Q: The target is a putative AsnC family transcriptional regulator from Nitrososphaerota.

Target sequence: MCMINMSRAFVFLNCDIGAGPEIINEMKTIAGVSDAVQVSGIYDIVAKVTEESKENIVMLVKKIRRIDNVRSSLTMIVAEDSKSLAGAV

Starting nanobody, numbered sequentially: QVQLVESGGGLVQAGGSLRLSCAASGNIHRIEEVGWYRQTPGSQRELVATIDGDAIDGAGNTNYVDSVKGRFTISGDNAKNTVYLQMSSLKPEDTAVYYCNLQDAIRGPNEIIKYWGQGTQVTVSS

Here is the predicted structure of the unmutated complex.
């Protein structure tokens, strides 16, 4: 039996004016990305990212940043991602 | 504030070579990645080559799009804050505006800002 610890993060993006919907559509094709939406404030887009490790989150966010109209990214890893292996039986 | 200046573009015959340079200046915190992209009119910028930030000046991981493997080499010089693209065996389909891109990790690996240069034209005549 393979036990998997999942890590979660919220990723905040700034993007070129008017590019939000296109970026969201591209992000939705990436495994591990969910809930990608436009927001108001100092960021333009927020999404949830779920992967097997913090290292995999970093690699997935690199993929997002390669989208042409993404200008910046901020990754906030969930501090108490407490998925219990005992509860996963 | 980071500024990128590309140079080295121009007109070259098919089969020829060019060396592009990208000089970075300003308040760079920690280079996470640098790369070269190219763009033709009516298309998005497309990846050409990257160096991951572990060692921009020699030993970093390099990646290339399949169409340039074996012909293009990306390299860097940390002392000069400069990234190069050596282009050999150039083909007419390599004609594009080439852009340098730098990703700066401004507060550790979780906060990244992308910077672009203004681009340099490469034209390959048949």

A: All structures and effects on binding described here come from prediction, not from laboratory measurement.

Q: What do T50R, N110Y, E111H and I113M do to the nanobody?

A: Predicted binding is improved, and this variant becomes the baseline. In CDR3, Y110 keeps the backbone hydrogen bond to target T75 and extends its packing to V58 and I77. H111 lies against target L74, as the glutamate did, while M113 makes fuller contact with S72. In CDR2, R50 meets target R66 despite their like charges. Binder P109 and K114 also gain packing, on target V58 and R71 respectively. Broader packing plausibly helps, though no single mutation can take the credit.

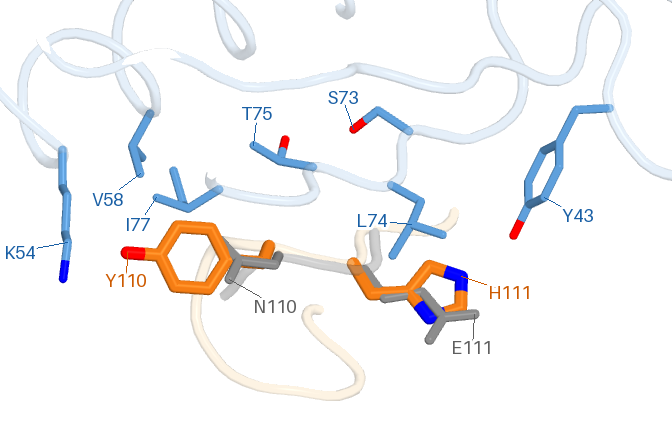
N110Y and E111H near target V58, L74, T75 and I77, with old side chains gray, new ones orange and target residues blue. These views use one predicted model apiece and draw its polar contacts as dashes; the text goes by what most predictions agree on, which may be fewer bonds.

Q: What about E33D, D52E, Y110L and I112N?

A: Computed binding goes down sharply, with no reliable pose. In the baseline, E33 in CDR1 forms a salt bridge with target R66, and D52 in CDR2 with K62 and R66. Both swaps keep the charge but alter its reach. The CDR3 mutations remove a ring and put a polar amide where isoleucine rested on target R65.

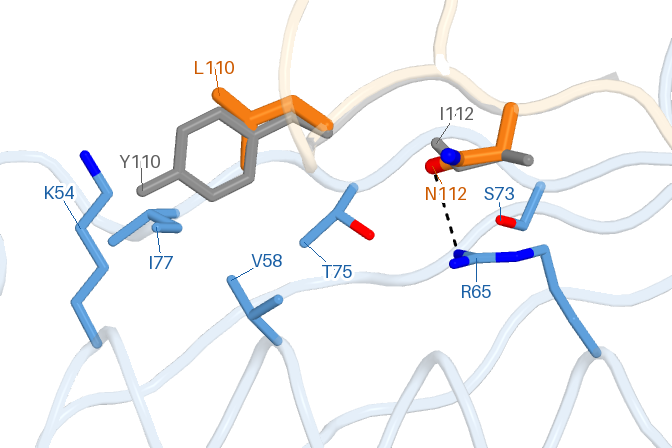
Y110L and I112N with target V58, R65, T75 and I77.

Q: And E33K, P109K, I112P and M113D?

A: This variant is predicted to bind far worse, and its placement is uncertain. Lysines replace the partners of target R66 and V58, probably inviting repulsion from R66. Proline at 112 lacks the backbone NH used in strand pairing, where isoleucine bonded to target S73. Aspartate brings charge where methionine touched S72.

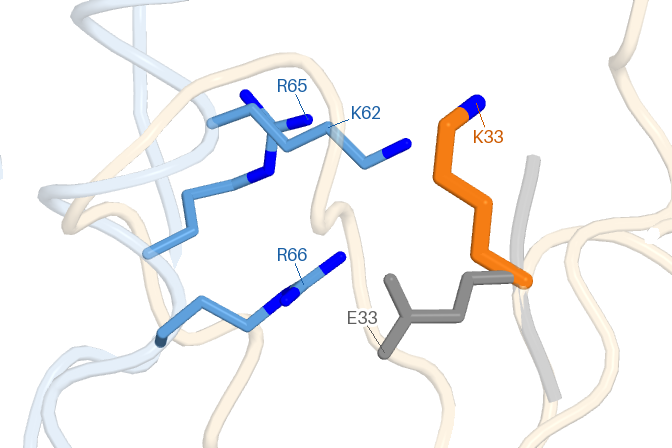
E33K laid onto the baseline pose, near target K62, R65 and R66.

Q: How do E33Q, R50Y, Y110F and I112N fare?

A: They are expected to hurt badly, leaving no dependable complex. Glutamine cannot keep the salt bridge to target R66, and asparagine again replaces the hydrophobic contact with R65. Those losses could explain it, but the effects of the new rings at 50 and 110 cannot be separated out.

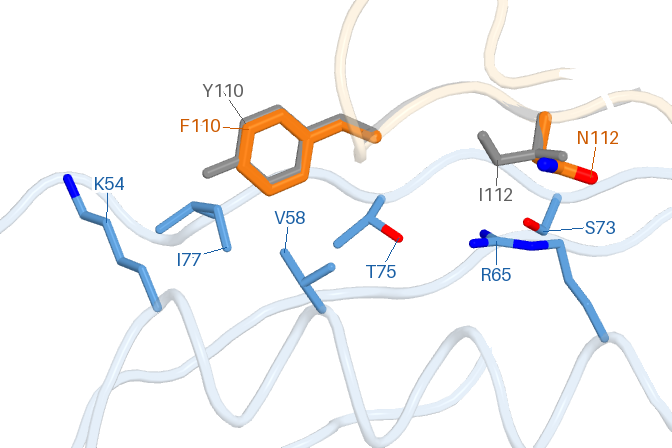
Y110F and I112N beside target V58, R65, T75 and I77.

Q: What happens with Q103Y and I112V?

A: Computed binding goes up, and both CDR3 mutations join the baseline. Y103 trades glutamine's hydrogen bond to target R65 for packing against it; an aromatic ring is a natural partner for arginine. V112 preserves the contact with R65 and the backbone bond to target S73. Binder E32 also gains a salt bridge to R65, so the benefit may come from a better fit around that arginine.

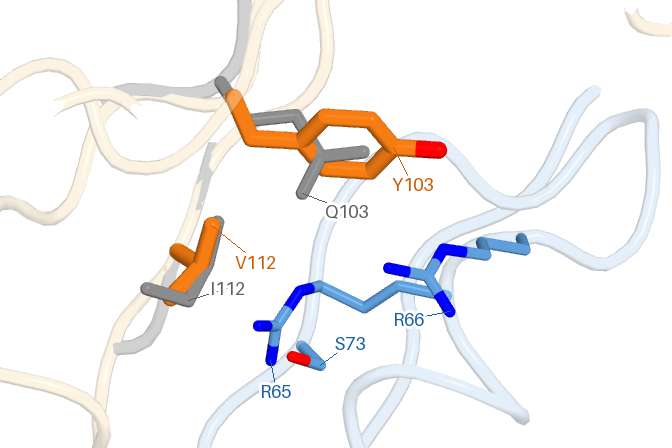
I112V and Q103Y with target R65, R66 and S73.

Q: What follows from E33Y, P109L, Y110F and K114F?

A: Predicted binding is greatly reduced, and no trustworthy pose emerges. Residue 33 loses its charge, and the side chains facing target V58 change. In the baseline, K114 donates hydrogen bonds to the backbone of target R65 and I67, which a phenylalanine side chain cannot do.

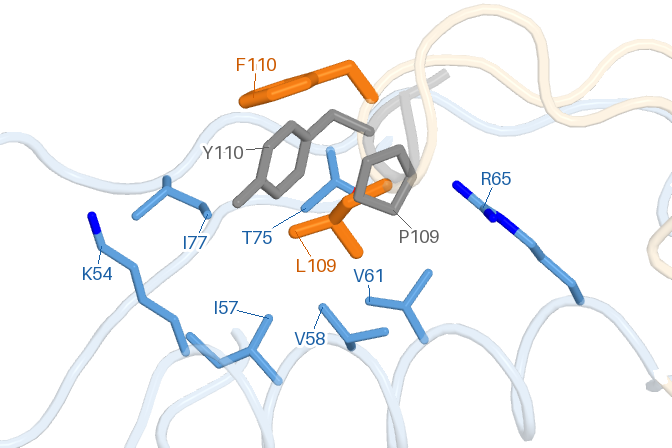
Y110F and P109L near target V58, T75 and I77.

Q: And R50Y with Y110L?

A: The pair is predicted to bind more weakly. Y50 still touches target R66 and removes the like-charge pairing, yet the variant gains nothing overall. L110 holds on to target T75 and I77 but misses V58, so reduced packing is one possible cause.

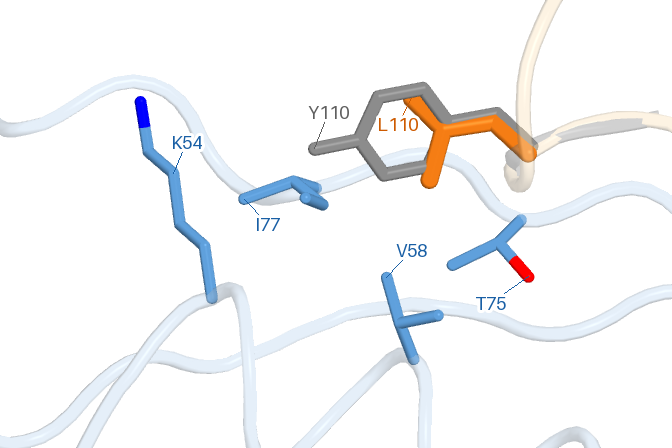
Y110L with target V58, T75 and I77.

Q: What do I56F, D57N and V112I do?

A: Computed binding goes down. Binder positions 56 and 57, in CDR2, have no consistent contact with the target before or after, and I112 meets target R65 and S73 just as valine does. The contacts do not explain the drop.

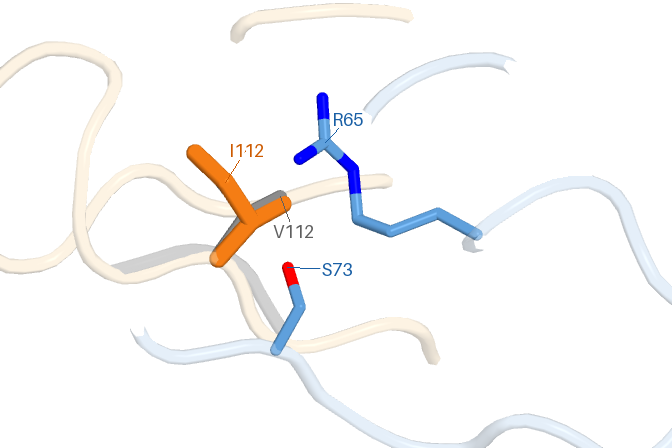
V112I beside target R65 and S73.

Q: How about R50T, Y103N, Y110L and V112I?

A: A large loss of binding is predicted. T50 only grazes target R66, and N103 hardly reaches R65. Binder L110 and P109 both lose contact with target V58, while I112 keeps valine's contacts. A new salt bridge from binder E33 to target K62 apparently cannot offset the thinner packing.

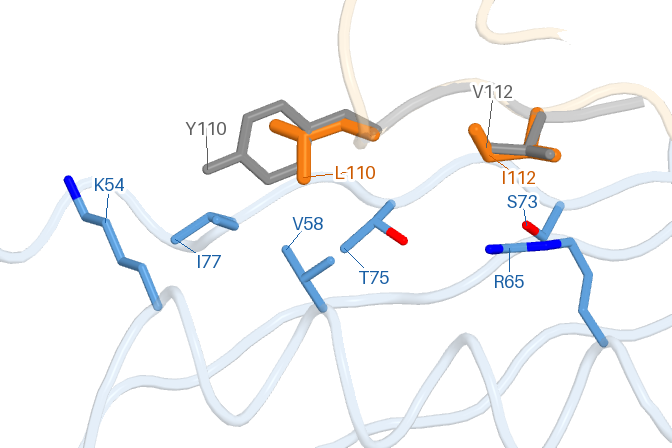
Y110L and V112I with target V58, R65, T75 and I77.

Q: What comes of Y110N, H111R, V112I and M113I?

A: Predicted binding is reduced. N110 retains target T75 but gives up V58 and I77, and I113 merely brushes R71 and S72. R111 and I112 keep their predecessors' contacts. Binder P109 leaves target V58, and binder E32 loses its salt bridge to R65. The backbone bonds to target S73 and T75 survive, suggesting that side-chain fit matters on top of strand pairing.

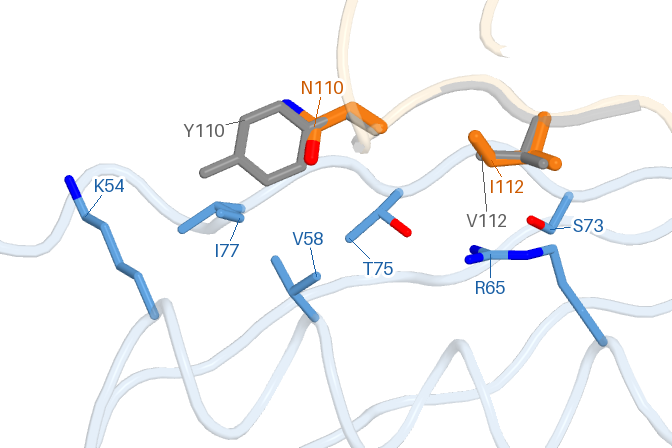
Y110N and V112I near target V58, R65, S73 and T75.

Q: And E32Q, V112E and M113F?

A: This variant is predicted to bind more tightly and becomes the baseline. Q32 gives up the salt bridge to target R65, but E112 forms one while keeping valine's packing and the backbone bond to S73. F113 takes over the contact with target S72. Binder E33 now also pairs with R65, Y103 bonds to its backbone, and D52 packs against target K62. These gains seem to outweigh the lost packing of binder Y110 on V58 and K114 on R71.

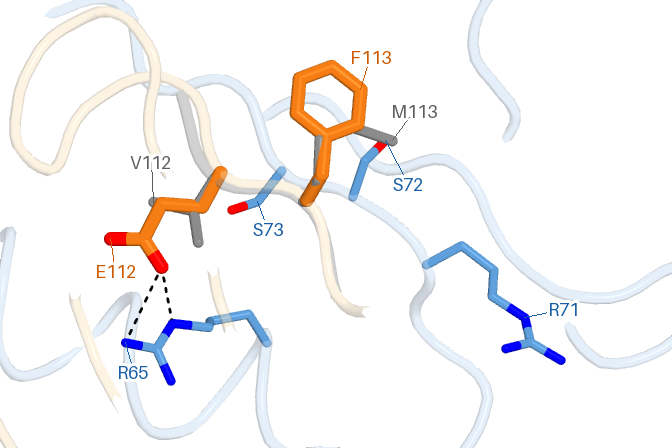
V112E and M113F with target R65, R71, S72 and S73.

Q: What about R50S, Y103R, E112D and K114R?

A: Computed binding falls steeply, with no credible pose. Serine offers target R66 little surface, and R103 puts positive charge where tyrosine lay against R65 and R66. The other swaps conserve charge, but aspartate may fall short of R65, and arginine may not fit where lysine bonded to the backbone of target R65, I67, D68 and V70.

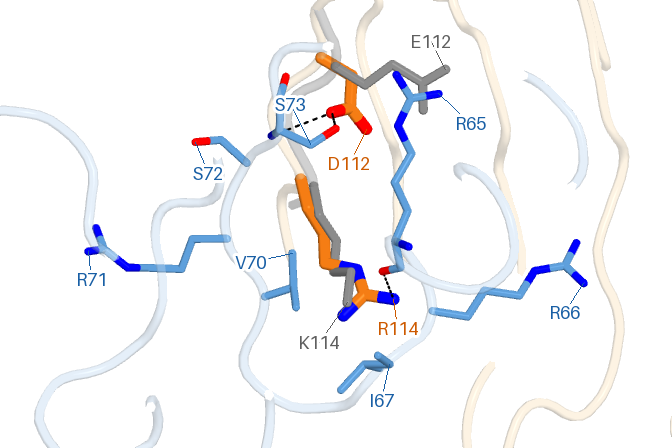
K114R and E112D near target R65, I67, V70 and S73.

Q: How do E33V, D52G, Y103V and Y110W turn out?

A: They are expected to hurt severely, and the complex cannot be placed with confidence. The variant removes acids that paired with target K62, R65 and R66, along with the ring at 103. That likely costs much of the grip on the helix, obscuring whether tryptophan could suit target T75 and I77.

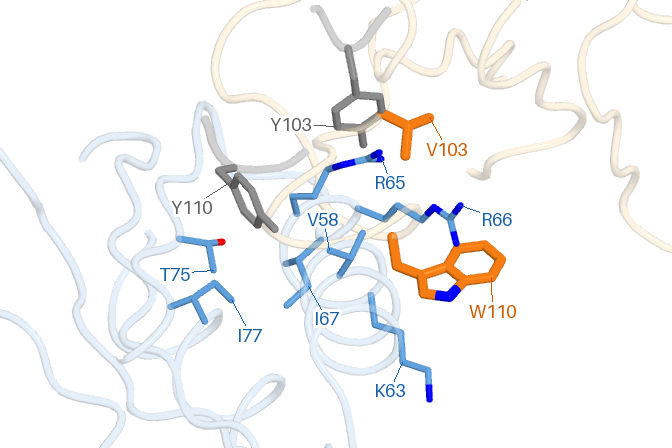
Y110W and Y103V laid onto the baseline pose, with target R65, R66, T75 and I77.

Q: And D52S, P109A, Y110I and H111W?

A: The variant is predicted to bind far more weakly, without a settled pose. Serine cannot form salt bridges with target K62 and R66. Smaller residues replace those against V58, T75 and I77, and a bulkier one replaces histidine at L74. Any of these could contribute.

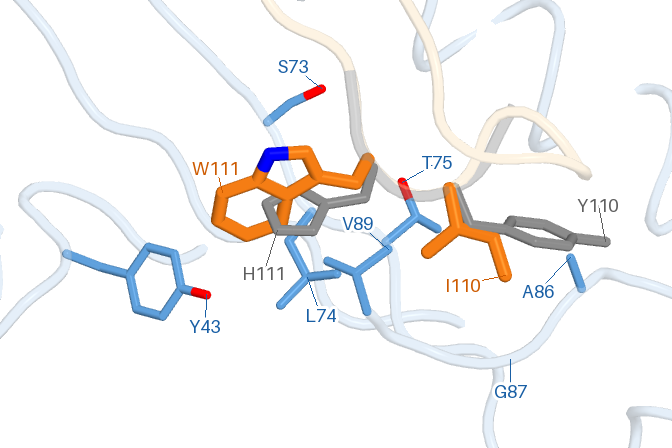
Y110I and H111W beside target S73, L74 and T75.

Q: What do R50T, Y103Q, Y110N and E112I do?

A: Predicted binding is much reduced as these positions revert to their starting residues. T50 scarcely meets target R66. Q103 still bonds to and touches target R65 but leaves R66, and N110 loses I77. Both I112 and binder E33 lack the baseline's salt bridges to R65, and binder P109 slips off target V58. Lost packing and charge pairing probably share the blame.

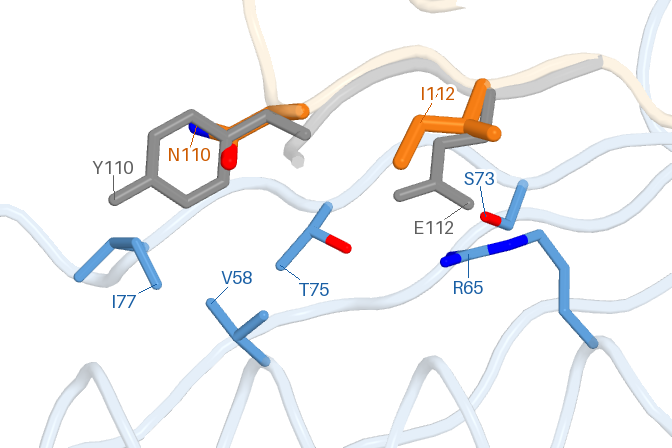
Y110N and E112I with target V58, R65, T75 and I77.

Q: What about R50G, Y110S, H111T and K114I?

A: Computed binding goes down heavily, and no convincing pose is found. Smaller residues replace those that lay against target R66, L74, T75 and I77. Isoleucine also lacks the amino group with which K114 bonded to the target backbone from R65 into the following loop.

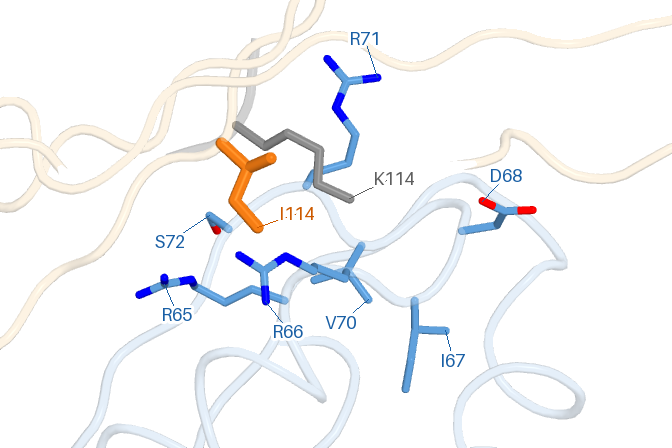
K114I near target R65, I67, D68 and V70.

Q: Which design is best overall?

A: The baseline carrying E32Q, T50R, Q103Y, N110Y, E111H, I112E and I113F. It has a confidently modelled interface and is predicted to bind far better than the start.

Its sequence: QVQLVESGGGLVQAGGSLRLSCAASGNIHRIQEVGWYRQTPGSQRELVARIDGDAIDGAGNTNYVDSVKGRFTISGDNAKNTVYLQMSSLKPEDTAVYYCNLYDAIRGPYHEFKYWGQGTQVTVSS

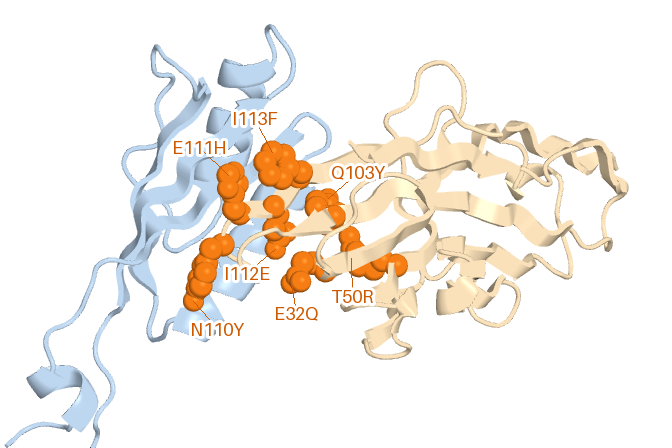
The whole final complex, target pale blue and binder pale orange, with side chains that differ from the start as orange spheres.

Q: What does this target want from a binder?

A: The predictions favor a CDR3 that pairs with the target's strand, binder 110, 112 and 114 bonding to the backbone of T75, S73 and R71. Along it, they favor tyrosine at 110 over target T75 and I77, proline at 109 against V58, and sizeable side chains at 111 and 113 against L74 and S72.

The target's basic helix, with K62, R65 and R66, is best met by acids at binder 33, 52 and 112 and tyrosine at 103. Binder K114 bonds to the backbone at the helix end, and framework R45 pairs with target D68. Arginine at 50 is accommodated beside R66, apparently for its packing.

The predictions argue against removing the acids at 33 and 52, replacing K114, shrinking 103 or 110, or putting proline in the paired strand. Even charge-preserving swaps deserve caution. Since every variant combines mutations, these preferences for individual positions remain inferences.